# Side-chain swaps in a minibinder against a NIPSNAP protein

The target is a NIPSNAP protein from Bacteroidota.

Target sequence: MKKVFLVLLLIPLLGTAQTKTVLTTNLVFAKNDKAALFEKALASHVQKYHTGDLSWRVWTIESGPNFGGYLLVEGPNTWDALDGRGDISTAHTADWNNNVMPLIEGRGEGGYYVYQPDLSTVQLTDYAAKATINHITANPGKIANVQELIKKMKKVWEAGKESVAVYMLNSSGEPGYIIVTRLKDGLKELSADYRKPLAARFDEVNGTGSFDAWLKDYADAVKVRWTELIFFNPNLSSK

Starting binder sequence: MNRGLSRAARRALARRQRARARRALVRLVREHPGSERNRIALELFDNNPMHDGFDDMFFLRENGYSREFLREVERS

Co-folded model of the target and the binder:
Amino acid sequence: MKKVFLVLLLIPLLGTAQTKTVLTTNLVFAKNDKAALFEKALASHVQKYHTGDLSWRVWTIESGPNFGGYLLVEGPNTWDALDGRGDISTAHTADWNNNVMPLIEGRGEGGYYVYQPDLSTVQLTDYAAKATINHITANPGKIANVQELIKKMKKVWEAGKESVAVYMLNSSGEPGYIIVTRLKDGLKELSADYRKPLAARFDEVNGTGSFDAWLKDYADAVKVRWTELIFFNPNLSSK
Amino acid sequence: MNRGLSRAARRALARRQRARARRALVRLVREHPGSERNRIALELFDNNPMHDGFDDMFFLRENGYSREFLREVERS
């Protein structure tokens, strides 16, 4: 009776458990000549107000048109938790508005990203100090085709023991994904000599000639793609 | 974050790298006129809204080009 009753109580709790899969991102730029002051204010703000499920992982953008930007990543959370988040507190909002925001020159795109375990090779918390973000948007009606392209590429990542977390873009506009490659061995993973060419690795896993077929399907399905390099900054992040 | 390079210097480097990568792709298309891979890669390259040397090299890796080709583009 006791053991059966305990099992029944656990079953409903397991059935209602929410998986924390949602990241909230914001991109900000420090005012010219204010980067040191901005980083000091940001570190103080994040350390004081962003703990637990409100934790921030702060990255610097090291390549491309957003070079020198700060990518502020909150979570992971559930959608229900995000609905209830609010402003955290009056003190949090005051600190942001009075001490951090005056040091910000501009803002880039922010958004919501939903972790995709079935397209990823690692848990979302399997972090590295350096990563690349490959951004992909789909042509109209082609999001399922992009998903299938990623599934075939996932087999290549698995065979190469690559650390890849895939997120679905869940913001206004066009459907898409980001593919976050965690550079566990650091920047040397970007060298031409670190791995065999992708076409060879792809064909070994998916069959001879499969990469050329994949590339044709990619060109048909993908509207926009681009990749950027990001570095984790622990001093600006939650503990 | 590398504060030693001005915005203008970063843009100049990116333009040079993009030009090198594009010339190499055009050469492959001409030398291998039956290769659909090279044609698709050049089309995708020209449609890329990001004109950054890092992304251009990552793009070439994603399109499965050889180590020798990637090194040639990087070296030039």

Nothing here has been assayed: the structures and all effects on binding are a model's predictions.

## Helix 2 and the neighbouring surface

The first mutant, N47R, is predicted to boost binding. In the starting design, Asn47 on binder helix 2 has no lasting contact with the target, whereas the arginine hydrogen-bonds to the backbone of target Ala219 and Val222. The likely advantage is reach, since arginine carries several donors at the end of a long chain and can find carbonyls too distant for asparagine. This mutant becomes the running best.

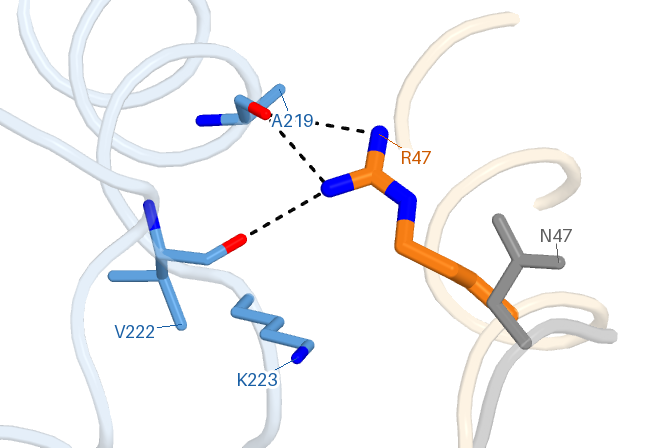
N47R beside target Ala219, Val222 and Lys223, with the old side chain in gray, the new one in orange and the target's residues in blue. Throughout, dashed lines are the polar contacts of just the one model drawn; the text follows the consensus of the predictions, so the two can differ.

Adding I40Y+F59D+Y65K is predicted to diminish binding sharply. Before the swaps, binder Ile40 on helix 2 rests against target Leu215 and Lys216, Phe59 on helix 3 lies against target Arg225, and the loop residue Tyr65 grazes target Pro197. The mutant cannot be placed reliably on the target, so there are no new contacts to read. A tyrosine might crowd the target helix, and an aspartate would remove a broad nonpolar surface, but no single swap can be blamed. None is kept.

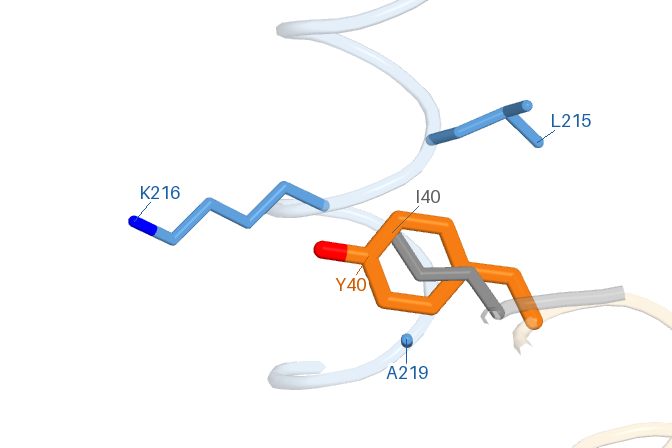
The I40Y swap with target Leu215, Lys216 and Ala219.

## Helix 3 and the target strands

D55H, on helix 3, is predicted to diminish binding. Binder Asp55 forms a salt bridge with target Arg225, sits against Trp226 and Thr227 in the same strand, and hydrogen-bonds to both the backbone and the side chain of that threonine. Histidine keeps the packing but none of the polar links, and binder Phe54 also loses touch with target Thr132. Filling the space is apparently not enough without the carboxylate, and Asp55 stays.

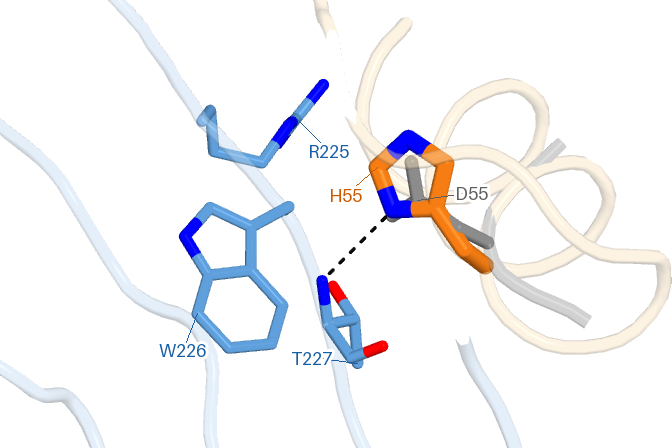
D55H alongside target Arg225, Trp226 and Thr227.

The same substitution in the loop before helix 3, D52H, leaves predicted binding about where it was. Binder Asp52 touches target Gly64 and hydrogen-bonds to its backbone; histidine gives up that bond but contacts both Gly64 and its neighbour Pro65. Elsewhere, binder Glu62 gains a hydrogen bond to target Thr227, while binder Phe54 again parts from target Thr132. These small gains and losses may cancel, and the swap is not carried forward.

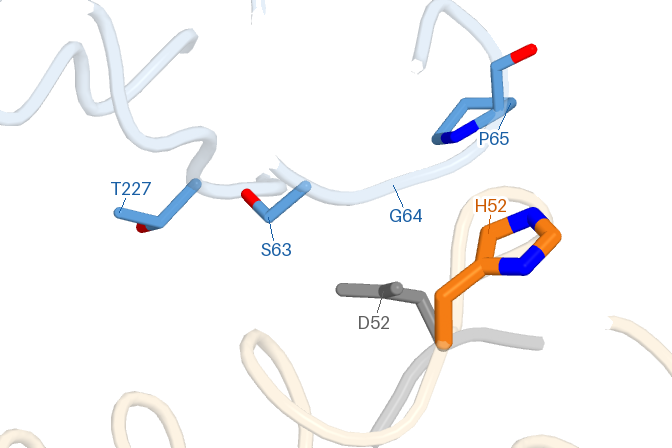
D52H with target Ser63, Gly64, Pro65 and Thr227.

Enlarging an aromatic ring on helix 3 with F59W is predicted to diminish binding. Like phenylalanine, the tryptophan lies against target Arg225, and it also reaches target Tyr218. Binder Ile40 picks up target Ala219, and binder Phe58 exchanges target Thr132 for Asn134. These contacts do not explain the loss, although the indole may be an awkward size for the site. The running best keeps Phe59.

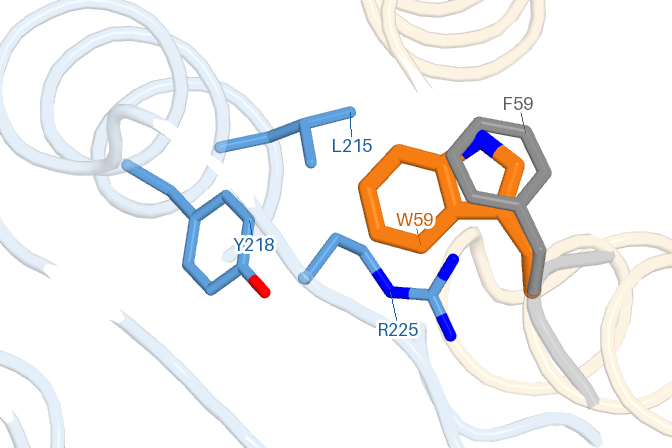
F59W near target Leu215, Tyr218 and Arg225.

R61Q, further along the helix, makes little difference to predicted binding. Binder Arg61 both leans on target Leu190 and hydrogen-bonds to its backbone. Glutamine preserves only the hydrogen bond, and binder Phe58 loses its contact with target Thr132. A neutral donor seems to serve as well as a charged one here, but it offers no gain, so Arg61 remains.

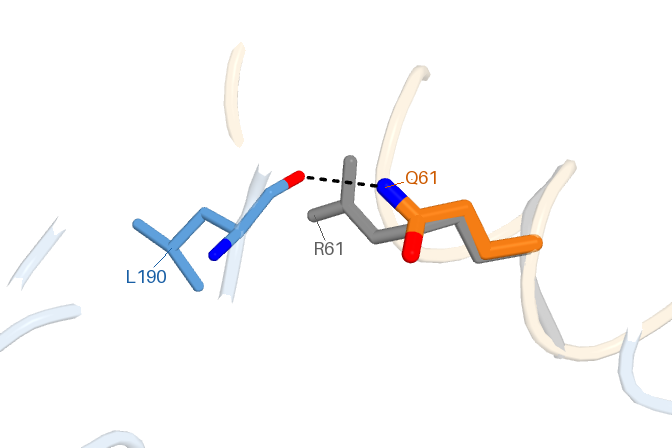
R61Q next to target Leu190.

F58A, which strips a ring from helix 3, is predicted to boost binding. Binder Phe58 contacts target Thr132 and Thr227, and alanine retains only the latter. Meanwhile, binder Glu62 gains a hydrogen bond to target Thr227, and binder Arg61 stops packing against target Leu190. One plausible reading is that a bulky ring fits poorly over these small, polar strand residues, while a methyl group lets the helix settle. F58A joins N47R in the running best.

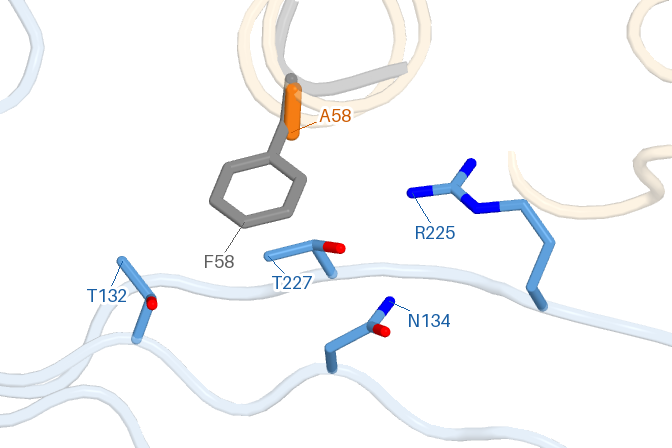
F58A with target Thr132, Asn134, Arg225 and Thr227.

## The ends of helix 3 and their loops

Together, H51L+N63A+Y65M are predicted to boost binding. The clearest local change is in the loop before helix 3, where binder His51 has no stable partner and leucine nestles against target Pro65 and Trp226. Those two rings are natural company for an aliphatic side chain. At the other end of the helix, Ala63 only brushes target Phe211 and Leu215, and the loop residue Met65 only brushes target Pro197, much as their predecessors do.

The rest of the interface adjusts too. Binder Arg37 shifts its packing from target Leu215 to Asp212, while binder Leu44 and Arg67 gain contacts with target Leu215 and Pro197, respectively. Binder Arg47 loses its bond to target Val222, and binder Asp52 its packing against target Gly64. Leu51 is a tempting explanation, but no mutant separates it from the other two swaps. All three enter the running best.

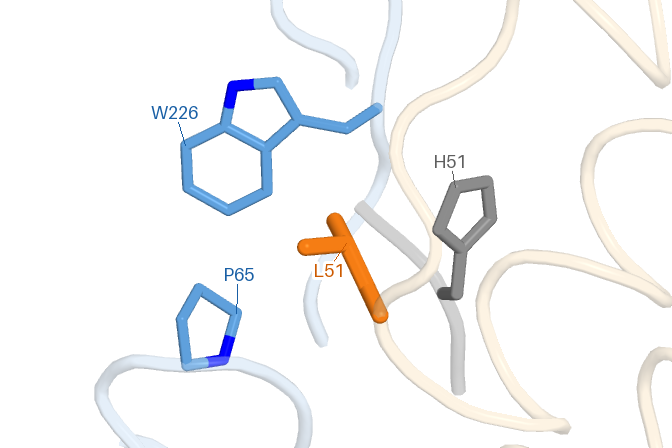
The H51L swap beside target Pro65 and Trp226.

With F54V, near the start of helix 3, predicted binding is essentially unchanged. Binder Phe54 spreads across target Ser63, Thr132, Leu190, Thr227, Glu228 and Leu229, of which valine reaches only Ser63. Binder Leu44 and Arg67 also lose the packing they have just acquired. In return, binder Glu62 trades its hydrogen bond to target Thr227 for bonds to Asn134 and Tyr218, and binder Glu74 finds the backbone of target Ala192. These may compensate, or the ring may contribute less than its footprint suggests. The swap is not kept.

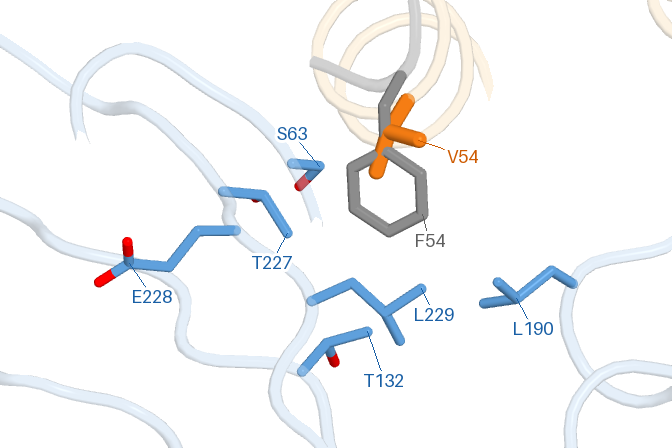
F54V among target Ser63, Thr132, Leu190, Thr227, Glu228 and Leu229.

## The target helices and the adjoining strand

R37G, on binder helix 2, is predicted to diminish binding greatly. Arg37 lies against target Phe211 and Asp212 and forms a salt bridge with the aspartate, whereas glycine makes only glancing contact with target Asp212 and Leu215. Among the more distant shifts, binder Arg67 loses its hydrogen bond to the backbone of target Ala192. The swap removes charge pairing and packing at once, and glycine may also loosen the helix, so the cost probably has several sources. Arg37 stays.

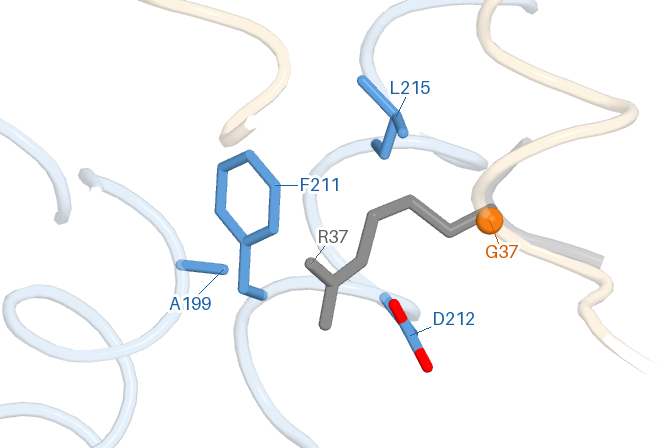
R37G with target Ala199, Phe211, Asp212 and Leu215.

Back on helix 3, F59M is predicted neither to boost nor to diminish binding appreciably. Methionine takes over the phenylalanine's contact with target Arg225. Small rearrangements accompany it, including a new hydrogen bond from binder Asn48 to that arginine and the loss of binder Leu44's contact with target Leu215. Taken with F59W, this suggests that a moderately sized nonpolar side chain suffices and need not be aromatic. The running best is unchanged.

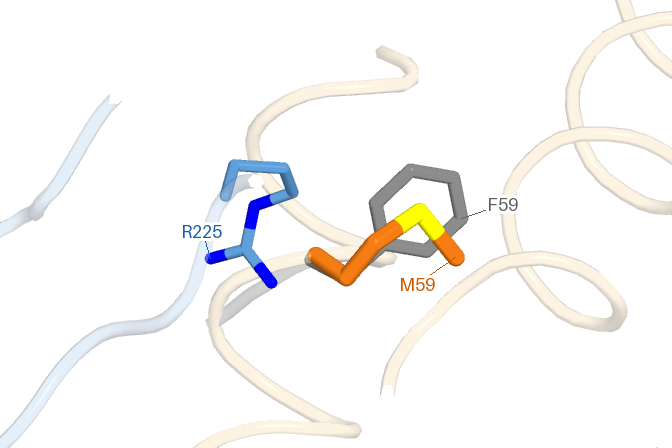
F59M beside target Arg225.

Removing a charge from the same helix with E62Q also leaves predicted binding about level. Binder Glu62 makes a salt bridge with target Arg225 and a hydrogen bond to target Thr227. Glutamine instead hydrogen-bonds to target Asn134 and rests against target Trp214 and Tyr218. The salt bridge appears replaceable, perhaps because the position has other partners within reach. Glu62 is retained.

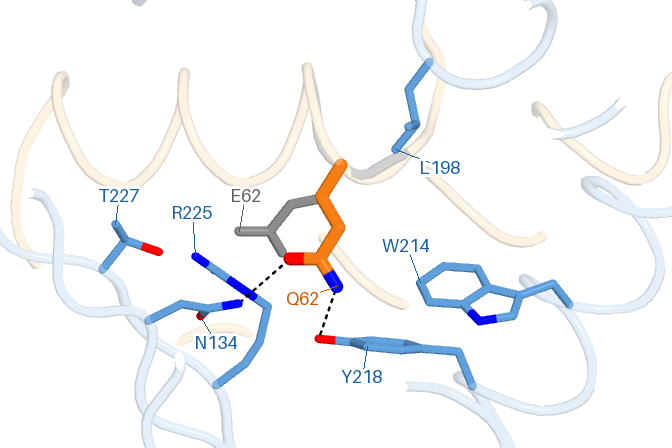
E62Q amid target Asn134, Leu198, Trp214, Tyr218, Arg225 and Thr227.

G64A, in the loop after helix 3, is predicted to diminish binding severely. Binder Gly64 just skims target Pro197, Leu198, Ala199 and Phe211, and the alanine mutant yields no trustworthy bound arrangement. There may be no room for a methyl group, or the loop may need backbone angles that only glycine adopts easily. The contacts cannot distinguish these possibilities, and the glycine stays.

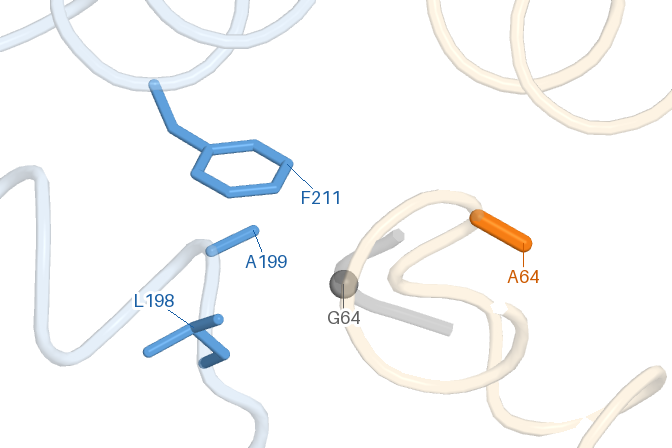
G64A laid onto the running best's pose, near target Leu198, Ala199 and Phe211.

## The first turn of helix 3

Lengthening an acidic side chain with D55E is predicted to diminish binding. Glutamate reproduces the aspartate's interactions with the target: the salt bridge to Arg225, the packing against Trp226 and the hydrogen bond to the Thr227 backbone. Its own contacts therefore do not account for the result. Neighbours shift, with binder Phe54 leaving target Thr132 and binder Glu62 switching from target Thr227 to Asn134, though both changes also occur in neutral mutants. Alongside D55H, the outcome suggests that length matters here as well as charge. Asp55 is kept.

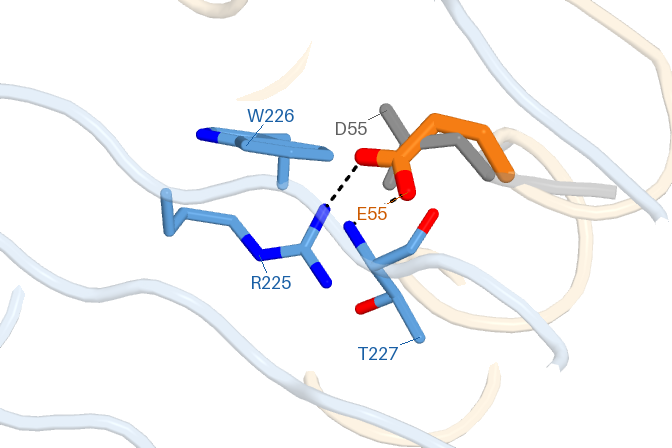
D55E alongside target Arg225, Trp226 and Thr227.

The combination R3D+F54W+L70M is predicted to diminish binding. Position 3, in the binder's N-terminal loop, makes no persistent target contact with either residue. Trp54 covers the same target patch as phenylalanine except for Glu228, and on helix 4, Met70 scarcely reaches target Ala192, against which Leu70 packs. Binder Glu62 gains a hydrogen bond to target Asn134. An oversized ring or looser helix 4 packing could be responsible, but neither can be separated from the charge reversal. All three swaps are dropped.

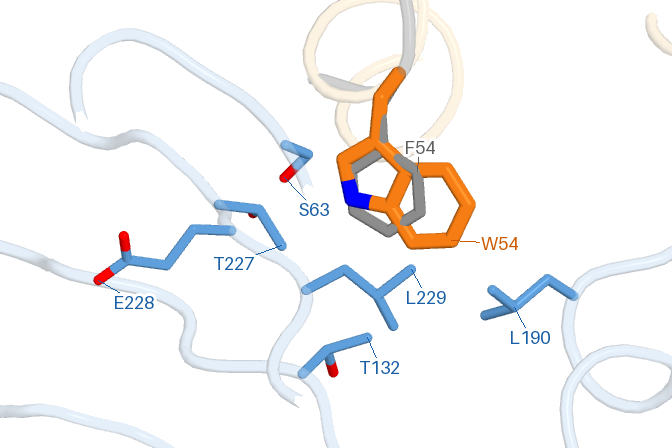
The F54W swap among target Ser63, Thr132, Leu190, Thr227, Glu228 and Leu229.

## The interface as a whole

The best design overall is N47R+H51L+F58A+N63A+Y65M, a combination predicted to boost binding greatly over the start.

Its sequence is: MNRGLSRAARRALARRQRARARRALVRLVREHPGSERNRIALELFDRNPMLDGFDDMAFLREAGMSREFLREVERS

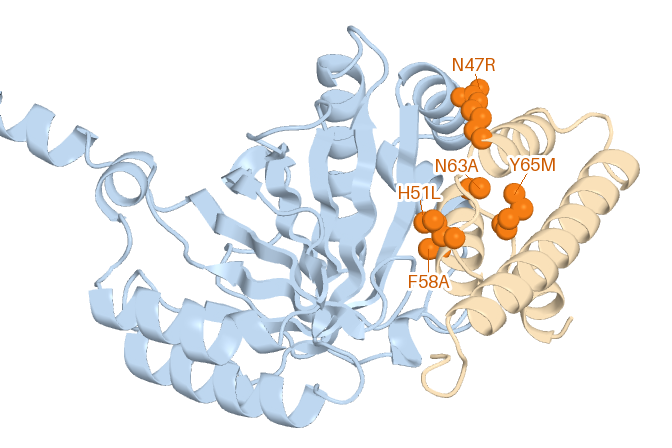
The whole final complex, with the target in pale blue, the binder in pale orange and the side chains that differ from the start as orange spheres.

The predictions favor a binder that pairs Arg37 with target Asp212, sets the short carboxylate of Asp55 against target Arg225 and the Thr227 backbone, and keeps glycine at position 64. They also favor a long donor such as arginine at binder position 47, reaching the backbone of target Ala219, and a small residue such as alanine at 58. Binder Leu51, Ala63 and Met65 are favored as a set, with the leucine covering target Pro65 and Trp226. Binder Ile40 and Leu44 supply nonpolar packing along the target helix, although neither is tested alone.

There is more latitude at binder positions 54, which accepts phenylalanine or valine, and 59, which accepts phenylalanine or methionine, while 61 and 62 each tolerate glutamine. The predictions argue against tryptophan at 59, histidine or glutamate at 55, removing the side chain at 37, and adding even a methyl group at 64.